Researcher: The target is a fungal protein containing a scytalone dehydratase-like domain, with this sequence: MVAPKQPAPEDVIGCQAAMFEWAESYDTKDWDRFLRNAAPTLHIDYRAFMDKYWEAIPREEFIEMVKDPGFLGNPRVKSQHFVGVSKFEQEAEDYIIGTHQMRVTHQRYKDDDLTEVQRRGHASGNSTVHYRKIDGIWKWAGLLPGIRWKEHEFDKIFYTYD

The starting binder is a nanobody, numbered sequentially rather than by an antibody scheme: DVQLQASGGGSVQAGGSLRLSCVASQNVSNFFRIGWYRQVPGSQRERVALIFFKIPYYAGSVEGRFTISRDNAKNSIYLQMNNLKPEDSAVYYCRAKDSGDYWGQGTQVTVSS

This is the structural model for those sequences.
């Protein structure tokens, strides 16, 4: 008997729902929504971004980075996390790894009324996401970002001196 | 908790160079935001340079003259200051941020004409 290498369809749907909740929480800056969807500890591989790897960072500590006013907490920066075709692989009964085609767009505005665009910057790539099943529900449980290329002023989106 | 110790300040003539150092009590890769700020007495503290994740940013007044860097092996953050001007005279503070927000004690830079 050959064991399946793919997760069951209902588990894939659960992971897709968790990925949607993660993307939506970022794009609407709804950090409570992130916390409700996140596992209590997260596997975060930011070695490409800051030479740092966390096997199990508490979700509350992780989101403080993301919601910093100098990052995605900046009310003048809108983002859209487009998630494309994905591949899912079973690691354990309660643990799935997803690989996601992604493009993240950013638009920074001059003022808090969000009318005049100051900068645009986008990133395209492939991200690896960890999912854990907790009390019957698949939760977002980790990330290895993978940027293949950047467009326009991506590196200046979060710059606060201009 | 996290402690930052800044050093490398001093007096220099205009056109000269200085290198500031900031030693952290933890691995500097723990911080998603590290940087240098400066303050002239009677003014607000202003941002000079920072690294956000791995991307450096500079104030317009120092771009092209200053370079921020870090050395994870030495738990250190540096500011190389070239072509110094009298306007660069200030107390320089390093800053590091994770879920907390940490400041060094400052180091004086004085640039004479």
């Amino acid at each position: 008997m050959v064991a399946p290498k793919q997760p069951a369809p209902e588990d894939v749907i659960g992971c897709q729902a968790a990925m949607f909740e993660w993307a939506e929480s970022y794009d609407t800056k709804d950090w409570d929504r992130f916390l409700r969807n996140a596992a209590p500890t997260l596997h975060i591989d930011y070695r490409a971004f800051m030479d740092k790897y966390w096997e199990a960072i508490p979700r509350e500590e992780f989101i403080e980075m993301v919601k910093d006013p100098g990052f995605l907490g900046n009310p003048r920066v809108k983002s859209q996390h487009f998630v494309g075709v994905s591949k899912f692989e079973q690691e354990a009964e309660d643990y799935i790894i997803g690989t996601h085609q992604m493009r993240v767009t950013h638009q920074r505005y001059k003022d808090d009324d969000l009318t005049e665009v100051q900068r645009r910057g986008h990133a395209s790539g492939n991200s690896t996401v960890h999912y854990r099943k907790i009390d019957g529900i698949w939760k977002w449980a980790g990330l290895l970002p993978g940027i293949r290329w950047k467009e326009h002023e991506f590196d200046k989106i979060f710059y606060t001196y201009d | 908790d996290v402690q930052l110790q800044a050093s490398g300040g001093g007096s220099v003539q205009a056109g000269g160079s200085l290198r500031l150092s900031c030693v952290a009590s933890q691995n500097v890769s723990n911080f998603f935001r590290i940087g240098w700020y400066r303050q002239v007495p009677g003014s607000q503290r202003e941002r000079v340079a920072l690294i956000f994740f791995k991307i450096p940013y500079y104030a317009g007044s120092v771009e092209g003259r200053f370079t921020i860097s870090r050395d994870n092996a030495k738990n250190s953050i540096y500011l190389q200051m070239n072509n110094l001007k009298p306007e660069d005279s200030a107390v320089y503070y390093c800053r590091a941020k994770d879920s907390g927000d940490y400041w060094g004690q400052g180091t004086q830079v004085t640039v004479s004409s």

Where do they meet?

Modeller: The site includes the target's stretch from Y46 to K52, helix residues around M65, the loop carrying D68 and F71, and the tail from D155 to Y161. It mixes aromatic and methionine side chains with charged ones. Every structure and outcome here is a computed prediction, and no binding has been measured. Each mutant is compared with the incumbent, the best design so far.

Researcher: What happens with K54D, in the binder's CDR2?

Modeller: It ranks far lower. K54 forms a salt bridge with target D51, hydrogen bonds to the backbone of target R47 and F49, and lies against target A48, F49 and M50. The mutant has no reliable predicted placement, so its contacts are unknown. A short, negative side chain facing another aspartate probably turns attraction into repulsion.

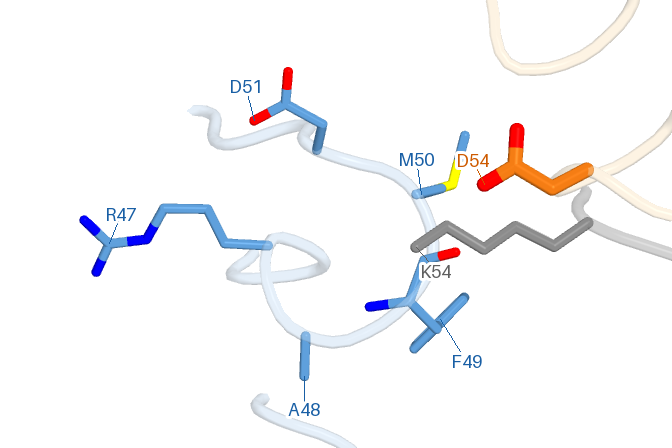
K54D is shown beside target R47, A48, F49, M50 and D51, with the old side chain gray, the new one orange and target residues blue. Throughout, dashed lines are the polar contacts of just the one model drawn; the text goes by what most predictions agree on, which may be fewer bonds.

Researcher: And Y57F, also in CDR2?

Modeller: The ranking is essentially unchanged, so the incumbent stays. Removing the hydroxyl costs a hydrogen bond to the backbone of target D155, but the ring still rests on target D155 and Y159 and now meets K156. Binder L50 also loses touch with target Y161, and binder R70 stops packing against target M50. The hydrogen bond seems dispensable.

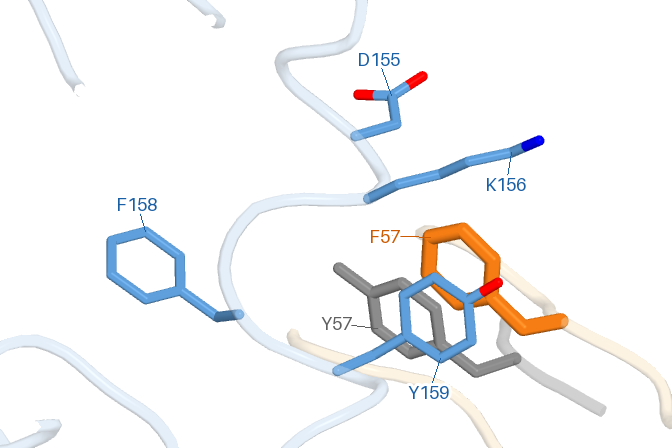
Y57F is shown with target D155, K156, F158 and Y159.

Researcher: How does N30Q fare in CDR1?

Modeller: It is about level with the incumbent and is not kept. N30 hydrogen bonds to target K52, whereas the longer glutamine only grazes target M50 and K52. Binder R70 again loses its packing on target M50. A flexible amide appears to be tolerated here even without the bond.

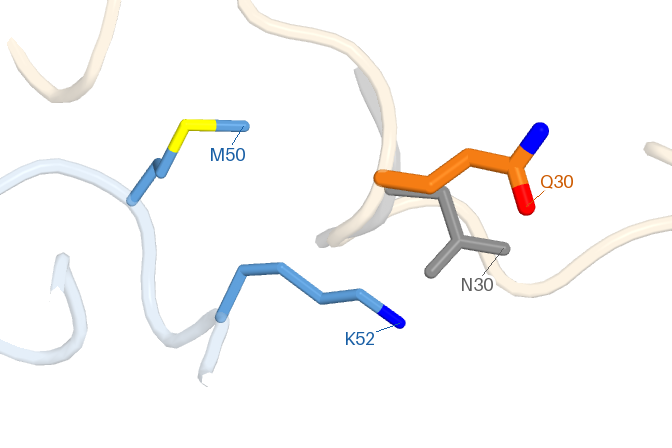
N30Q is shown near target M50 and K52.

Researcher: What about F32I, in the same loop?

Modeller: That replacement ranks far lower. F32 lies against target M50, M65 and D68, and methionines make good partners for an aromatic face. With isoleucine, the complex cannot be placed with confidence. I infer that a shorter, branched side chain cannot cover the same surface, despite being hydrophobic.

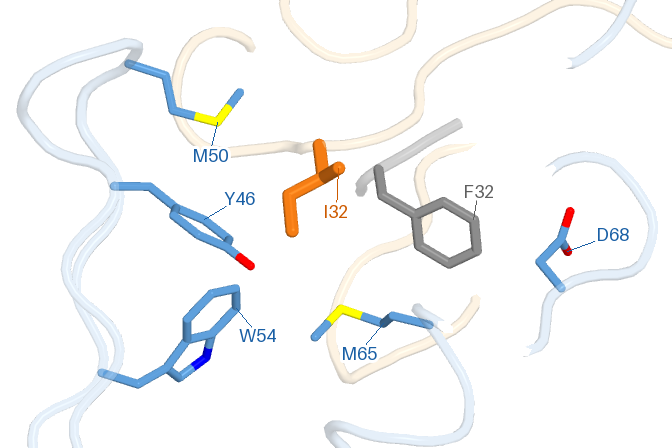
F32I is shown among target Y46, M50, W54, M65 and D68.

Researcher: Suppose A59M in CDR2 and D101S in CDR3 are made together.

Modeller: The pair ranks higher, and both enter the incumbent. A59 makes a backbone hydrogen bond to target Y159, while methionine instead lays its side chain against target Y161. Position 101 has no consistent target contact before or after, and binder R70 loses its packing on target M50. Covering the tyrosine could help, but so could removing a negative charge near an acidic target surface. Neither replacement is tested alone, so neither can take the credit.

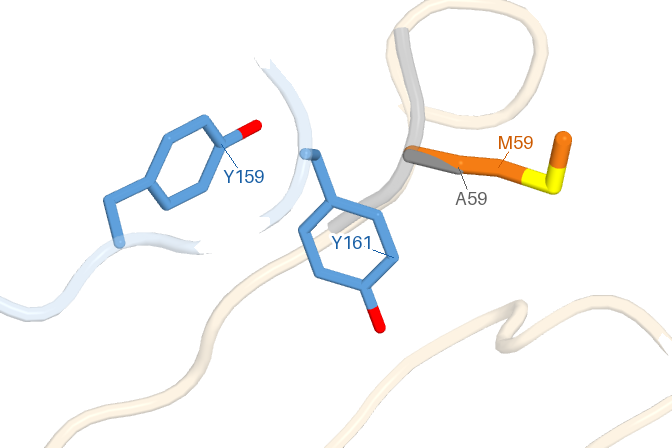
A59M is shown with target Y159 and Y161.

Researcher: What does L50F do, at the start of CDR2?

Modeller: The mutant ranks lower. Binder L50 touches target Y161, but phenylalanine finds no stable contact. Binder Y57 also loses Y161, and binder R70 loses its hydrogen bond to the backbone of target M50. The larger, rigid ring may disturb how the target's tail settles on the nanobody.

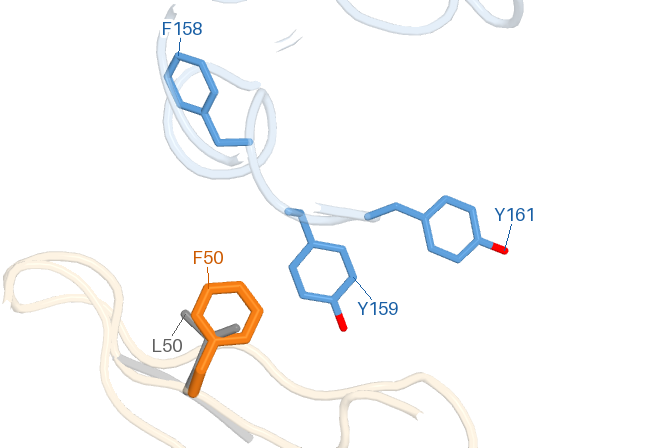
L50F is shown near target F158, Y159 and Y161.

Researcher: Back at position 57, how does Y57H compare?

Modeller: Histidine ranks higher and is carried forward. In the incumbent, Y57 hydrogen bonds to the backbone of target D155 and packs against target F158, Y159 and Y161. H57 keeps only the contact with Y159. Elsewhere, binder S29 gains a hydrogen bond to the backbone of target D51, and binder L50 loses target Y161. A smaller polar ring may suit the tail better, though these contacts do not explain the gain.

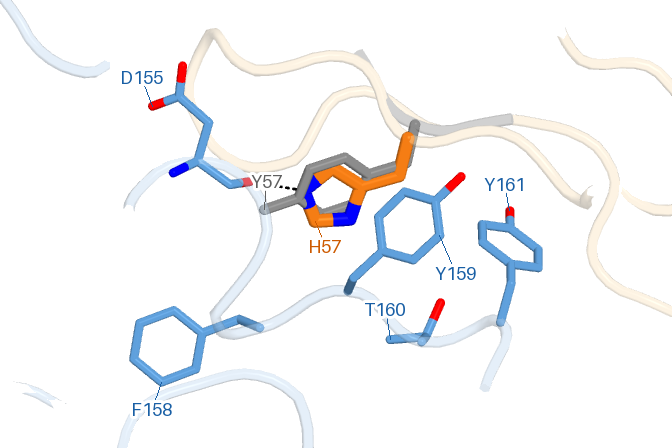
Y57H is shown with target D155 and F158 through Y161.

Researcher: And H57R at that position?

Modeller: Arginine ranks far lower. It retains target Y159, restores the hydrogen bond to the backbone of target D155 and reaches target K156, so the added contacts bring no advantage. Tyrosine, phenylalanine and histidine are all largely neutral rings. A long, flexible cation beside the target's lysine may be a poorer fit.

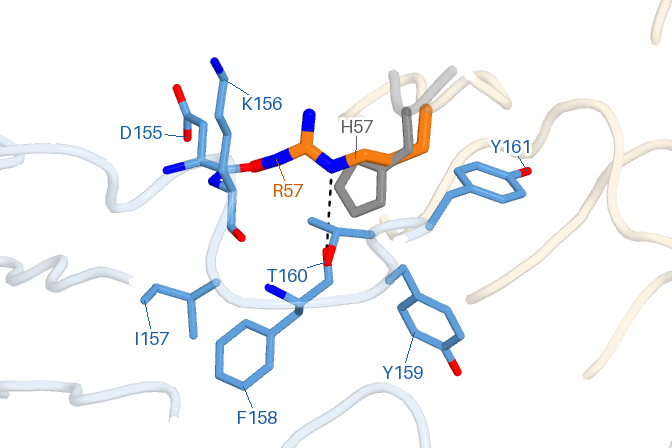
H57R is shown along the target's tail from D155 to Y161.

Researcher: What comes of F52W, in CDR2?

Modeller: It ranks lower than the incumbent. Both rings sit against target F71 and F158. Tryptophan adds a hydrogen bond to the backbone of target G70, and binder R47 gains contact with target Y159. Those changes do not account for the drop, although the bulkier ring could be harder to accommodate.

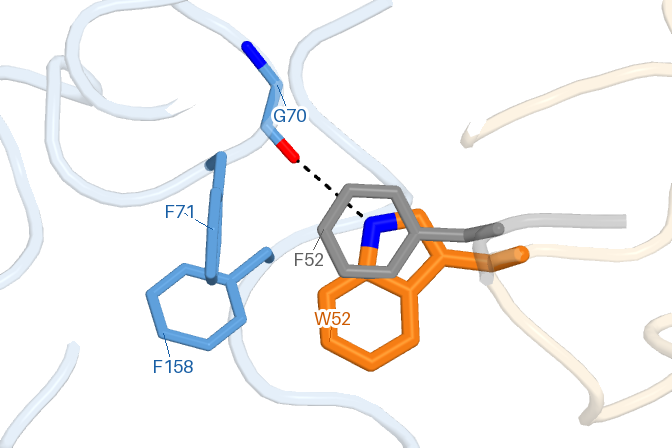
F52W is shown with target G70, F71 and F158.

Researcher: How about its neighbour, with F53T?

Modeller: This one ranks far lower. F53 nestles among target Y46, F49, M50, M65 and F71, a hydrophobic pocket lined with rings and methionines. The threonine mutant yields no trustworthy arrangement of the complex. A small, polar side chain would presumably leave much of the pocket empty.

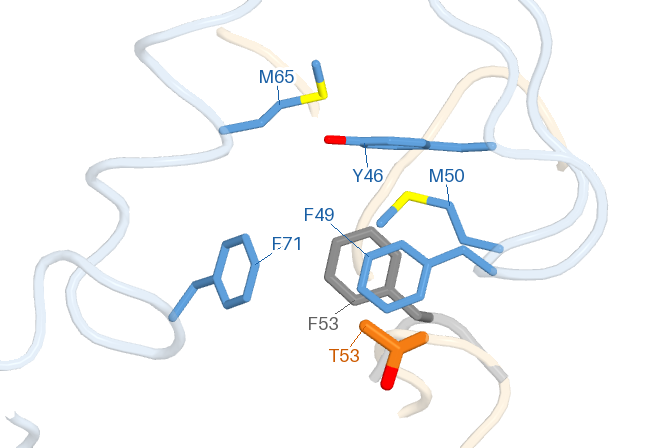
F53T is shown among target Y46, F49, M50, M65 and F71.

Researcher: Returning to CDR1, what is the result of N30H?

Modeller: The mutant ranks lower. The hydrogen bond to target K52 disappears, and histidine only brushes target M50 and K52. Glutamine loses the same bond without a penalty, so that loss alone is an unlikely explanation. A rigid ring may fit here less well than an amide.

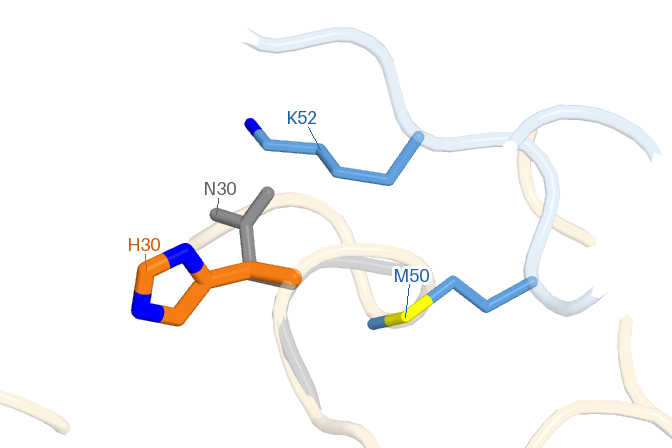
N30H is shown near target M50 and K52.

Researcher: Where does F53L stand?

Modeller: It ranks far lower. Leucine still touches target F49, M50 and F71, but it misses Y46 and M65, which phenylalanine reaches. Binder S29 also loses its hydrogen bond to the backbone of target D51. The pocket seems to need size and shape as well as hydrophobicity.

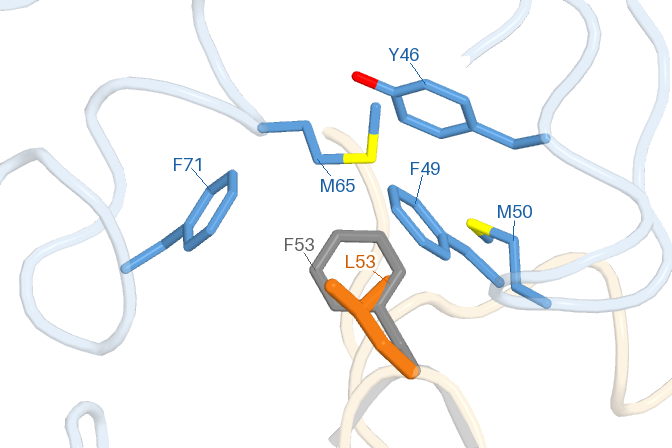
F53L is shown with target Y46, F49, M50, M65 and F71.

Researcher: What about R33F, in CDR1?

Modeller: It ranks higher and becomes the incumbent. R33 makes only glancing contact with target D68, G70 and T160, whereas phenylalanine settles against target Y159. Binder R47 and V48, in the framework, gain backbone hydrogen bonds to target Y161, and binder L50 regains its contact there. In exchange, binder S29 loses its bond to the backbone of target D51, and binder K54 loses its bond to target R47 and its contact with target A48. The ring plausibly helps seat the aromatic tail, outweighing those losses.

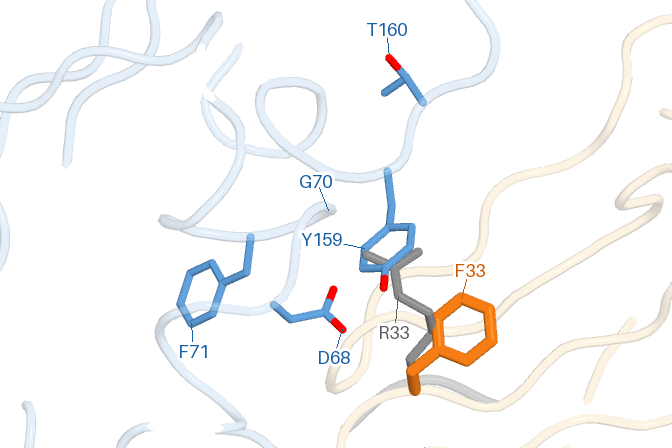
R33F is shown with target D68, G70, F71, Y159 and T160.

Researcher: And F53M on that background?

Modeller: Methionine ranks far lower. Of the pocket residues that F53 touches, it retains only target F49. Binder F32 gains target F71 but loses D68, binder N30 trades its hydrogen bond to target K52 for simple contact, and binder V48 loses its backbone bond to target Y161. As with threonine and leucine, the likely problem is that the side chain cannot fill the space like a broad, flat ring.

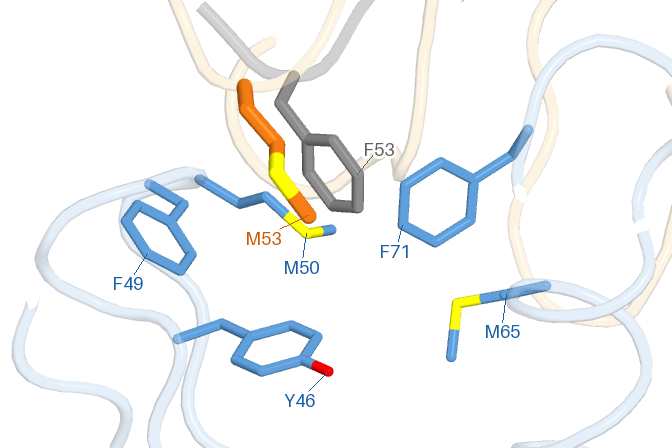
F53M is shown among target Y46, F49, M50, M65 and F71.

Researcher: How do S29E and N30Y do together, both in CDR1?

Modeller: The combination ranks lower and is dropped. S29 rests against target D51, while glutamate only skims target M50, D51 and K52. Tyrosine lies against target K52 in place of asparagine's hydrogen bond. An acid near D51 could be unfavorable, and a ring at 30 echoes the histidine result, but the two effects cannot be separated.

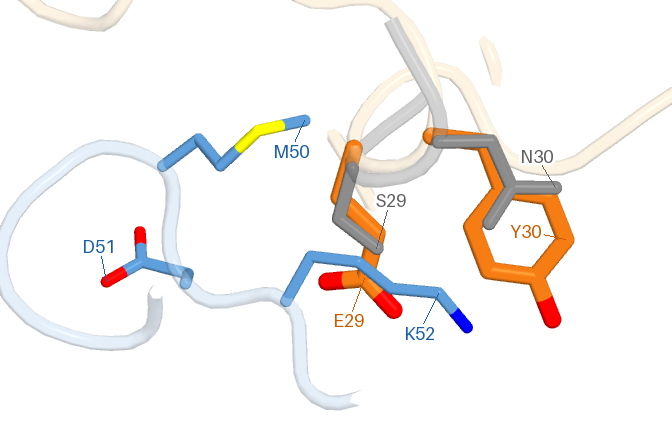
S29E and N30Y are shown with target M50, D51 and K52.

Researcher: Which design is best overall?

Modeller: The one carrying R33F, Y57H, A59M and D101S, which ranks far higher than the start and has a confidently predicted interface. Its sequence is: DVQLQASGGGSVQAGGSLRLSCVASQNVSNFFFIGWYRQVPGSQRERVALIFFKIPHYMGSVEGRFTISRDNAKNSIYLQMNNLKPEDSAVYYCRAKDSGSYWGQGTQVTVSS

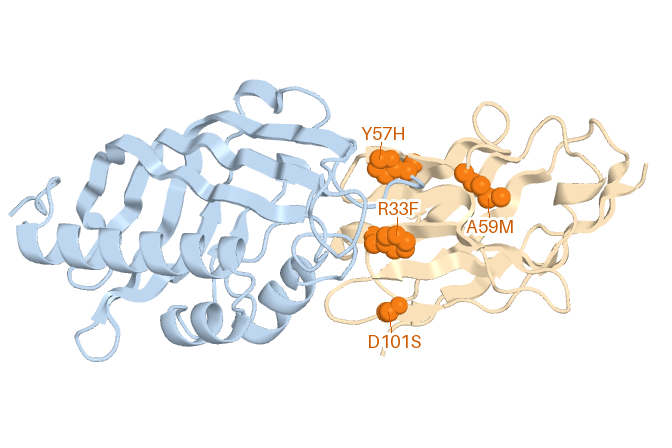
The final complex is shown with the target pale blue, the binder pale orange and the side chains that differ from the start as orange spheres.

Researcher: So what does this target want from a binder?

Modeller: The predictions favor phenylalanine at binder 53, filling the pocket of target Y46, F49, M50, M65 and F71, and at binder 32, over the methionines. They favor lysine at binder 54, opposite target D51, which binder R70 and N72 also engage.

Along the target's tail, the preferred design puts F33, L50, F52 and H57 against target Y159, with M59 on target Y161 and framework backbone hydrogen bonds holding that end. In this final model, binder H57 also bonds to the backbone of target F158, and binder K97 pairs with target D68, though position 97 is untested.

The predictions argue against giving up the rings at binder 32 and 53, enlarging 50 or 52, placing an acid at 54 or arginine at 57, and exchanging the amide at 30 for a ring. Throughout, a side chain's fit appears to matter more than an extra hydrogen bond.